The target is the thiamine biosynthesis protein ThiS from Chloroflexota.

Target sequence (its residues carry no prefix): MISLKVNGKIQEIQEGKTIYELIIGYGLTTKYLAVAHNGEIIDSNQFNTITLSDGDNLEIVQPVGGG

Starting antibody Fv (heavy chain H: and light chain L:, each numbered sequentially): VH: QVQLVQSGAEVKKPGSSVKVSCKASGGSISDLYISWVRQAPGQGLEWMGWIFHYIALENYAQKFQGRVIITADESSNTAYMELNSLKSEDTAVYYCAKMMMIRPSPNSEQYVLVLDIWGQGTMVTVSS VL: DIVLTQTPLSLPVSLGDQASISCRSSQSLVDDDGNTLLHWYLQKPGQSPKLLIYKASNRASGVPDRFSGSGSGTDFTLKISRVEAEDLGVYFCSQLDYTTPPTFGAGTKLELK

Structure prediction before any mutation:
């Protein structure tokens, strides 16, 4: 288990998960999401290549579409 | 089984604010996607926004951006919708509703969303 | 926004009749995985909406088999094979997706002649 922040809230997740796997686990689509990983904007094609680490900070927003 | 119970009817003057509550039972409010939908008398349904409190994710319909605030309080297991700067056109029944997320197949990369459990509704009347 | 257009707006029937309600979408409601994102609700007088059909054709739990939904793309139909008194009310189609704001049809009132 690792601990990270998502939109300022502490989350406990299994080791080895990617950003993509986390997003899907919340029931979100990867379309029209903006994601910052430790302050860096991540292109959607990188979501499944970045493995989450203990102490990571994610910011997830939907800038268009779903309201 | 999740149930949603809303606060009672309110009568408000133009320019004031209203805060409608939606208390969940049979599940934690933090684990639910809660939408707010309104229905003006004799009219159809209009989506206002939703919240997923677990990750502090919120979305608002463009029409209501800047006037609506959707929140949740985990300790009371209650979601709230606050609508500011009320106008007579805001007279409506306001519903909270839980989203059900359906994974159509094991290989699906996204869920199908539908509003399956609705609160009983809260009548808000705006008149001078 | 996706506009859903229902016809008719009022549908007078006799008990035992077959009823048919149409919903047309301004754009395709098929997602990237091929799922149809069109749902139907029934709002009985004085009640909140209740889910009736999801994904165009799947009955929600407890919904009688006299209700059936069909269609794909932009044209959808809800049918009631034998109208019963408990079926009276307003029927709404809806679409709900992450990529667009959720929208609803204006409703079809199923009422006795």
């Amino acid at each position: 288990m690792i601990s990270l922040k998502v939109n300022g809230k502490i989350q406990e997740i299994q080791e080895g998960k990617t950003i993509y796997e986390l997003i899907i686990g919340y029931g979100l689509t990867t379309k029209y999401l903006a994601v910052a990983h430790n302050g860096e904007i991540i292109d959607s094609n990188q979501f499944n290549t970045i493995t989450l680490s203990d102490g990571d900070n994610l910011e997830i927003v939907q800038p268009v579409g779903g309201g | 089984q999740v149930q949603l119970v809303q606060s009672g009817a309110e009568v408000k003057k133009p320019g004031s604010s209203v805060k409608v509550s939606c208390k969940a039972s049979g599940g934690s409010i933090s684990d639910l996607y809660i939408s707010w939908v309104r229905q003006a008398p004799g009219q159809g349904l209009e989506w206002m926004g939703w919240i997923f409190h677990y990750i502090a994710l919120e979305n608002y319909a463009q029409k209501f951006q800047g006037r609506v605030i959707i929140t949740a309080d985990e300790s009371s297991n209650t979601a709230y919708m606050e609508l500011n700067s009320l106008k007579s056109e805001d007279t409506a029944v306001y519903y909270c509703a839980k989203m059900m997320m359906i994974r159509p197949s094991p290989n699906s990369e996204q869920y199908v969303l539908v509003l399956d459990i609705w609160g009983q509704g809260t009548m808000v009347t705006v008149s001078s | 926004d996706i506009v859903l257009t229902q016809t008719p707006l009022s549908l007078p029937v006799s008990l035992g009749d077959q009823a048919s309600i149409s919903c047309r979408s301004s754009q395709s409601l098929v997602d990237d995985d091929g799922n149809t994102l069109l749902h139907w609700y029934l709002q009985k007088p004085g009640q909140s909406p209740k889910l009736l059909i999801y994904k165009a054709s799947n009955r929600a739990s407890g919904v009688p088999d006299r209700f059936s939904g069909s269609g794909s793309g932009t044209d959808f139909t809800l049918k009631i094979s034998r109208v019963e008194a408990e079926d009276l009310g307003v029927y709404f189609c809806s679409q709900l997706d992450y990529t667009t704001p959720p929208t609803f049809g204006a409703g079809t009132k199923l009422e006795l002649k």

Every structure and outcome here comes from a computer prediction, and none from a laboratory measurement.

## Round 1: L:T100S

We begin in CDR-L3, where L:T100 grazes G65 and G66 in the target's glycine tail. The mutation L:T100S is predicted to be neutral, so the starting design remains the incumbent. Serine brushes the same glycines and also G67. In this setting, threonine's methyl group seems to matter little.

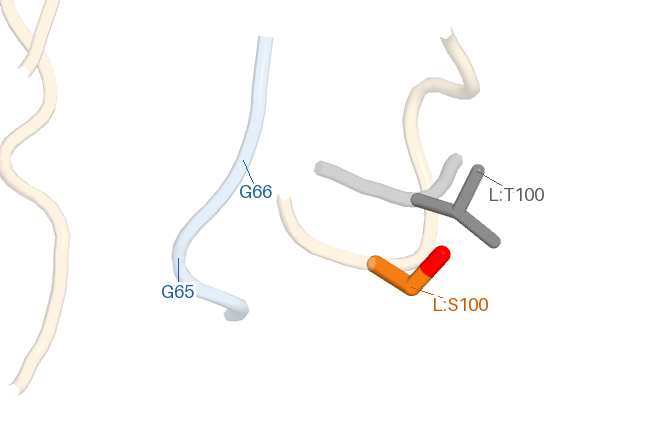
L:T100S beside G65 and G66, with the old side chain gray, the new one orange and target residues blue. Dashes in these pictures mark polar contacts in a single prediction; the text follows the consensus of the predictions, so the two can differ.

## Round 2: H:Y111F and L:T99Q

Next we pair H:Y111F with L:T99Q. H:Y111, in CDR-H3, rests against G27, and L:T99, in CDR-L3, against Y32. The pair ranks level with the incumbent and is set aside. Phenylalanine keeps G27 and reaches I24, while glutamine adds a hydrogen bond to Y32. Notice that extra contacts need not make a better design.

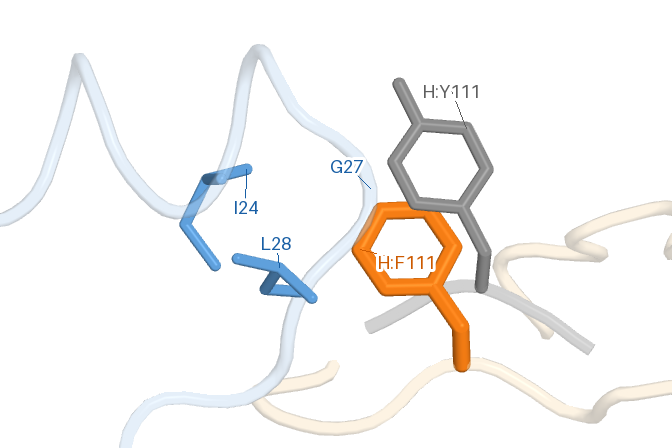
H:Y111F with target residues I24, G27 and L28.

## Round 3: H:L57K and H:Y111W

H:L57, in CDR-H2, sits against the hydrophobic L28 and V61. It becomes lysine, while H:Y111, next to G27, becomes tryptophan. This variant comes out behind in the prediction, with no reliable placement on the target. A charge on that greasy patch could be responsible, but so could the larger ring.

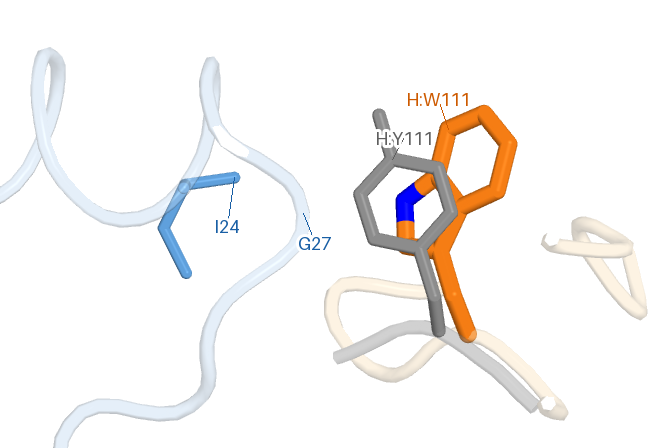
H:Y111W near I24 and G27, with the variant overlaid on the earlier design's pose.

## Round 4: H:Y33F

In CDR-H1, H:Y33 hydrogen-bonds to the backbone of Y26 and leans on L28. With H:Y33F, the antibody is predicted to bind more weakly, and its pose becomes uncertain. Only the hydroxyl has gone, so we can infer that its bond to the target backbone helps anchor the complex.

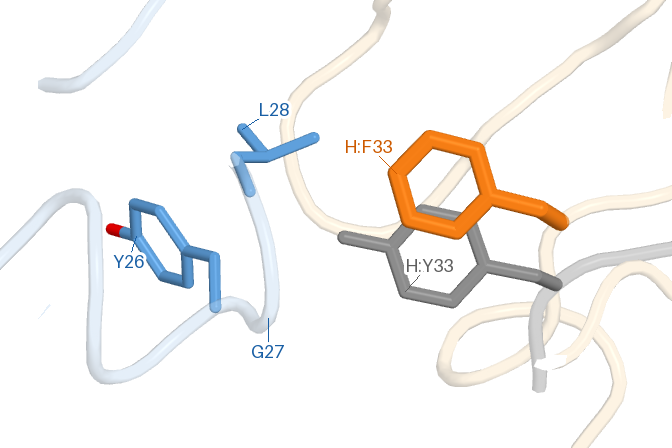
H:Y33F with target residues Y26, G27 and L28.

## Round 5: H:H53D

Now take H:H53, a CDR-H2 residue that hydrogen-bonds to K9 on a target strand. H:H53D is predicted to improve binding and becomes the incumbent. The aspartate forms a salt bridge with K9, along with a backbone hydrogen bond. A negative charge probably suits the positive lysine better than a mostly neutral histidine does.

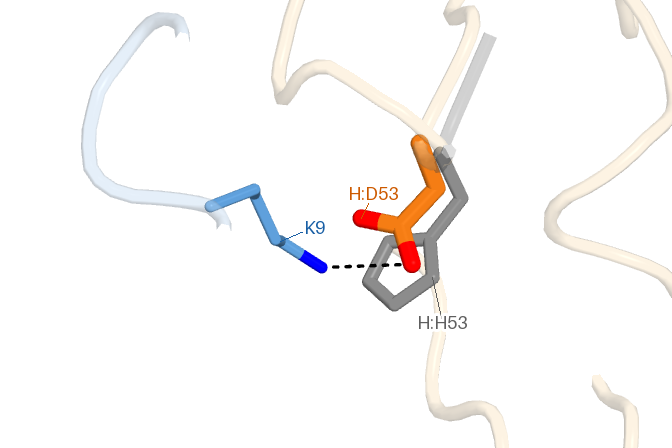
H:H53D beside the target's K9.

## Round 6: H:Y33T and H:L57R

Here H:Y33T replaces the tyrosine that holds the Y26 backbone and touches L28, and H:L57R replaces the leucine on L28 and V61. The design ranks far lower, and no dependable pose emerges. Threonine is probably too short to supply tyrosine's hydrogen bond, and arginine brings charge to a nonpolar surface. We cannot divide the loss between them.

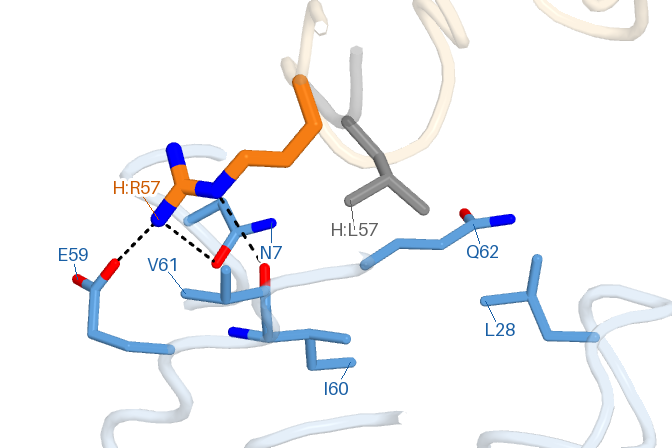
H:L57R among target residues N7, L28, E59, I60, V61 and Q62.

## Round 7: H:W50H and H:Y111L

H:W50, in CDR-H2, lightly touches Q62 and G67. In the incumbent, H:Y111 lies on G27 and hydrogen-bonds to the backbone of I24. Together, H:W50H and H:Y111L are predicted to impair binding severely. The model cannot settle where this variant sits. Both mutations remove a large aromatic side chain, which may support the binder's loops as well as touch the target, but neither is tested alone.

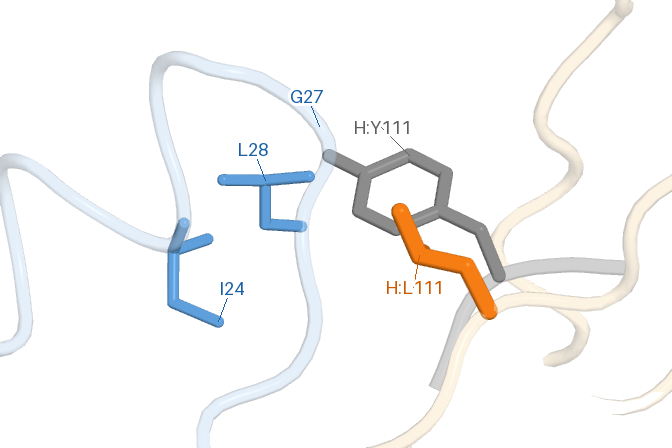
H:Y111L with target residues I24, G27 and L28.

## Round 8: H:L57D and H:Y111F

H:L57D puts an acid in place of the leucine against L28 and V61, and H:Y111F removes the hydroxyl from the tyrosine by I24 and G27. The pair comes out far behind in the prediction, without a trustworthy pose. Phenylalanine was tolerated in round 2, though in a different background, so suspicion falls mainly on aspartate facing hydrophobic side chains.

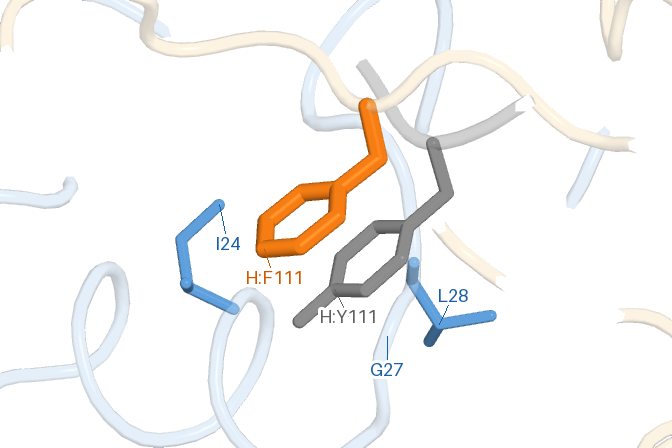
H:Y111F shown against I24, G27 and L28 of the target.

## Round 9: H:E109K

H:E109K reverses a charge in CDR-H3, where the glutamate makes a backbone hydrogen bond to T29. The ranking hardly moves, and we keep the incumbent. Lysine only skims Y20 and I24; the T29 bond disappears, as does the bond from H:Y111 to I24. Apparently neither those bonds nor this charge is essential.

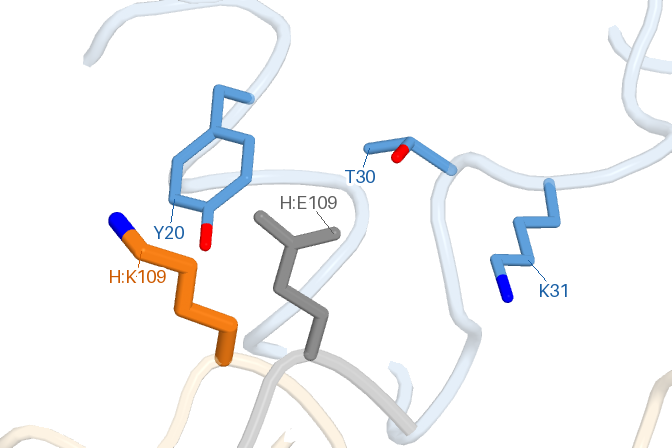
H:E109K near target residues Y20, T30 and K31.

## Round 10: H:L57H

This time the leucine on L28 and V61 changes by itself, through H:L57H. The mutation is predicted to be strongly deleterious, and leaves the pose unresolved. Now we can assign the loss to this position. Histidine is flat and polar, and every charged replacement also appeared in a lower-ranked design, so the patch likely calls for a hydrophobic partner shaped like leucine.

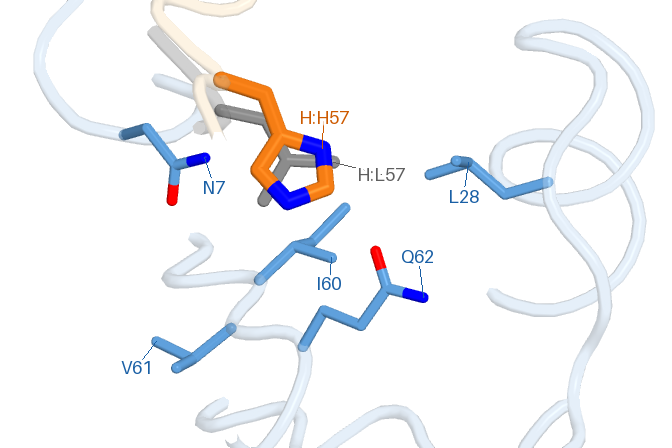
H:L57H among target residues N7, L28, I60, V61 and Q62.

## Round 11: L:Y98S

In CDR-L3, L:Y98 hydrogen-bonds to the backbone of G27 and lies against T29. Shrinking it with L:Y98S leaves predicted binding about the same, and the mutation is not kept. Serine makes a backbone hydrogen bond to Q62, H:N59 gains a bond to Q62 too, and L:T99 takes up contact with T29. These rearrangements may compensate for the missing ring.

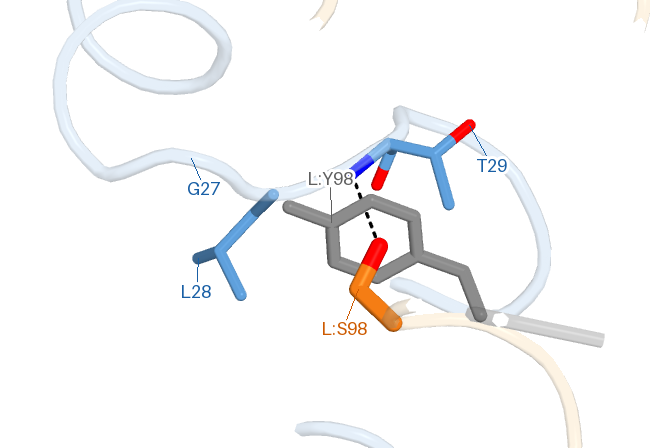
L:Y98S with G27, L28 and T29, the old binder superimposed on the new pose.

## Round 12: H:F52K

H:F52, in CDR-H2, presses against the target's Y26. With H:F52K, the design is predicted to bind much more weakly. We get no credible pose to inspect, but a flexible, charged lysine is probably a poor substitute for a nonpolar ring beside that tyrosine.

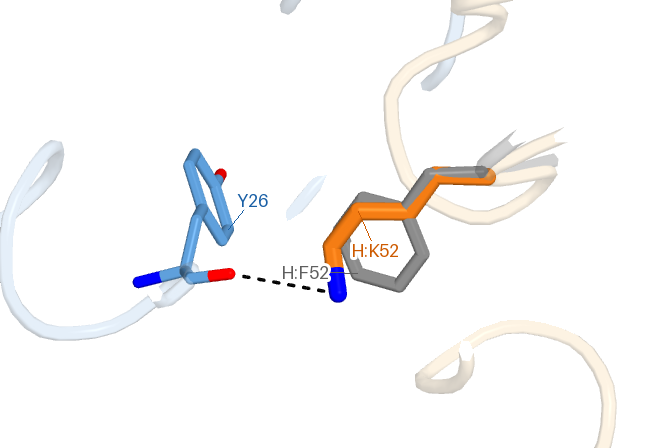
H:F52K beside the target's Y26.

## Round 13: H:Y54P and L:T99S

H:Y54, in CDR-H2, contacts Q11 and Y26 and hydrogen-bonds to Q11, in part through the backbone. We combine H:Y54P with L:T99S, at the threonine touching Y32. The result is predicted to be neutral, so the incumbent stands. Proline retains the backbone bond and serine still meets Y32. Meanwhile H:I55 picks up Q11 and L:Y98 picks up Y32, perhaps offsetting the lost tyrosine contacts.

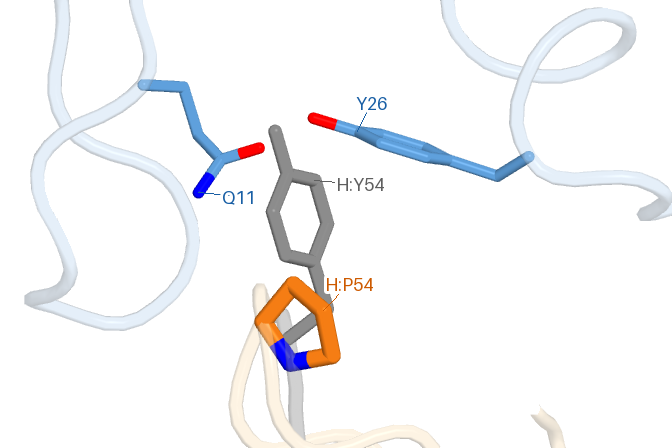
H:Y54P with target residues Q11 and Y26.

## Round 14: L:P102I

L:P102, in CDR-L3, makes only glancing contact with G66 and G67. L:P102I ranks neither higher nor lower and is left behind. Isoleucine finds no lasting partner on the target. Elsewhere, H:N59 gains a hydrogen bond to Q62, while H:E109 and H:Y111 lose theirs to T29 and I24. The proline seems dispensable in this background.

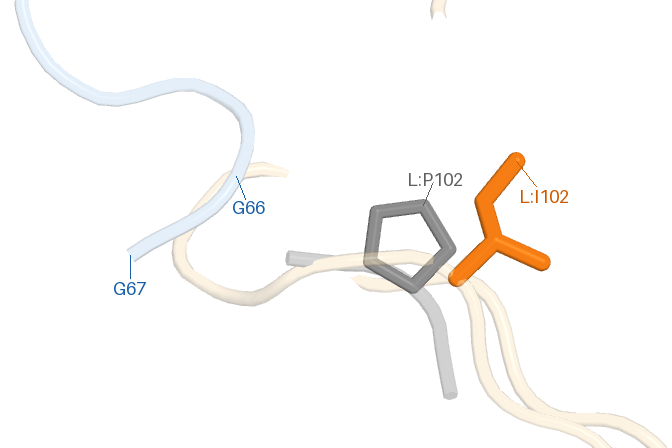
L:P102I near the target's G66 and G67.

## Round 15: L:L96N and L:D97V

Two neighbors in CDR-L3 change together, as L:L96N and L:D97V. The leucine has no consistent target contact, and the aspartate just brushes G67. The pair comes out far ahead in the prediction and joins H:H53D in the incumbent.

Both new residues merely graze G67. L:P102 now settles against G67 and H:Q110 against T29, while H:E109 and H:Y111 lose their bonds to T29 and I24. These contacts hardly explain so large a gain. Removing an acid near the target's negatively charged C-terminus might help, or the loop might reshape around the tail, but neither mutation can take the credit alone.

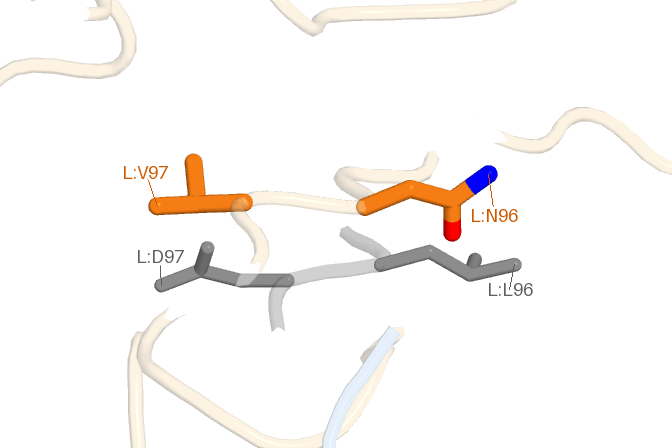
L:L96N and L:D97V, with no target residue close enough to be drawn.

## Round 16: L:T100S

We return to L:T100S, at a threonine whose backbone now hydrogen-bonds to the backbone of G67. The mutation is predicted to be beneficial and is carried forward. Serine keeps that same bond, so the contacts offer no direct explanation. Since this swap was neutral in round 1, the smaller side chain may help only once the tail is held against the altered loop.

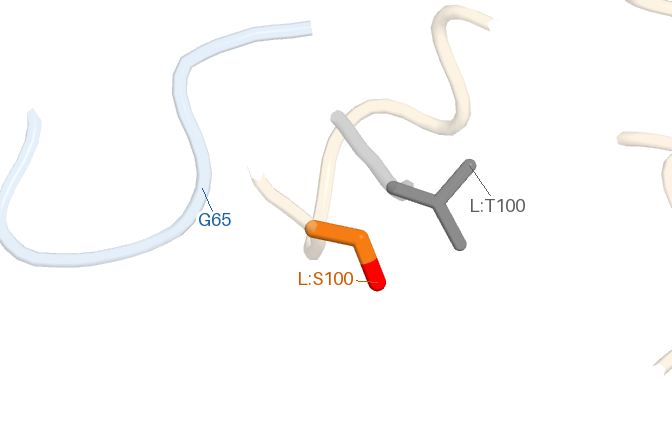
L:T100S beside the target's G65.

## Round 17: H:Y54I and L:T99S

H:Y54I replaces the tyrosine that lies against Q11 and Y26 and makes a backbone bond to Q11, while L:T99S replaces the threonine on Y32. This pair ranks lower, and the incumbent stays. The backbone bond and the Y32 contact survive, but isoleucine does not reproduce the ring's packing. Proline lost that packing without penalty in round 13, so the difference may lie in loop shape, compensating contacts or the changed background.

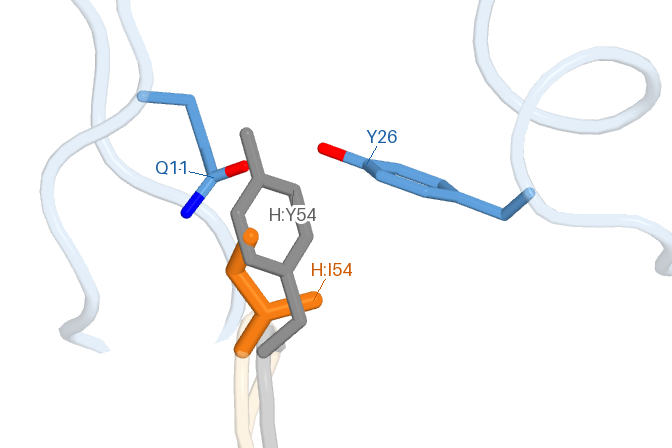
H:Y54I with target residues Q11 and Y26.

## What ThiS asks of a binder

The best design is the one from round 16, carrying H:H53D, L:L96N, L:D97V and L:T100S. It ranks far higher than the starting antibody, and its interface is predicted with confidence.

Final sequence: VH: QVQLVQSGAEVKKPGSSVKVSCKASGGSISDLYISWVRQAPGQGLEWMGWIFDYIALENYAQKFQGRVIITADESSNTAYMELNSLKSEDTAVYYCAKMMMIRPSPNSEQYVLVLDIWGQGTMVTVSS VL: DIVLTQTPLSLPVSLGDQASISCRSSQSLVDDDGNTLLHWYLQKPGQSPKLLIYKASNRASGVPDRFSGSGSGTDFTLKISRVEAEDLGVYFCSQNVYTSPPTFGAGTKLELK

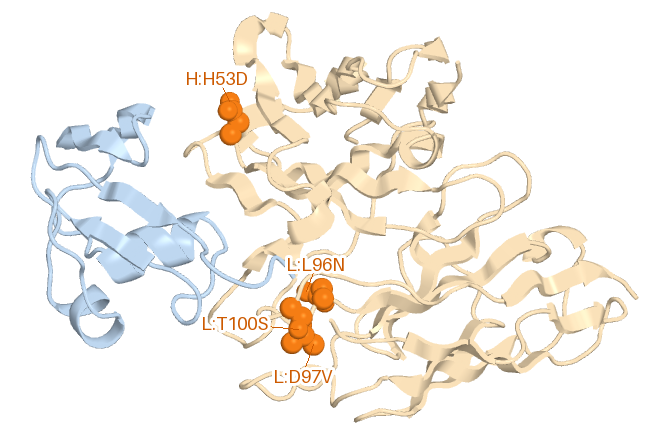
The whole final complex, with the target pale blue, the binder pale orange and side chains that differ from the start as orange spheres.

At the hydrophobic surface formed by Y26, L28 and V61, the predictions favor keeping what we began with: tyrosine at H:33, with its hydroxyl for the Y26 backbone, phenylalanine at H:52 and leucine at H:57. Beside that surface, they favor aspartate at H:53 to pair with K9. H:I55 against V6 and Y26, and the salt bridge from L:D32 to K31, are present in both the starting and final models but remain untested.

Around the glycine tail, the predictions favor asparagine at L:96 together with valine at L:97 and, in that setting, serine at L:100, whose backbone bonds to G67. H:W47 and H:W50 meet G66. Positions H:109, L:98 and L:99 look more forgiving, at least in the backgrounds tried.

What the predictions disfavor is polar or charged replacements at H:52 and H:57, loss of the H:Y33 hydroxyl, and giving up the large rings at H:50 and H:111 together. They point to a binder that keeps the hydrophobic surface covered, answers K9 with an acid and accommodates the glycine tail.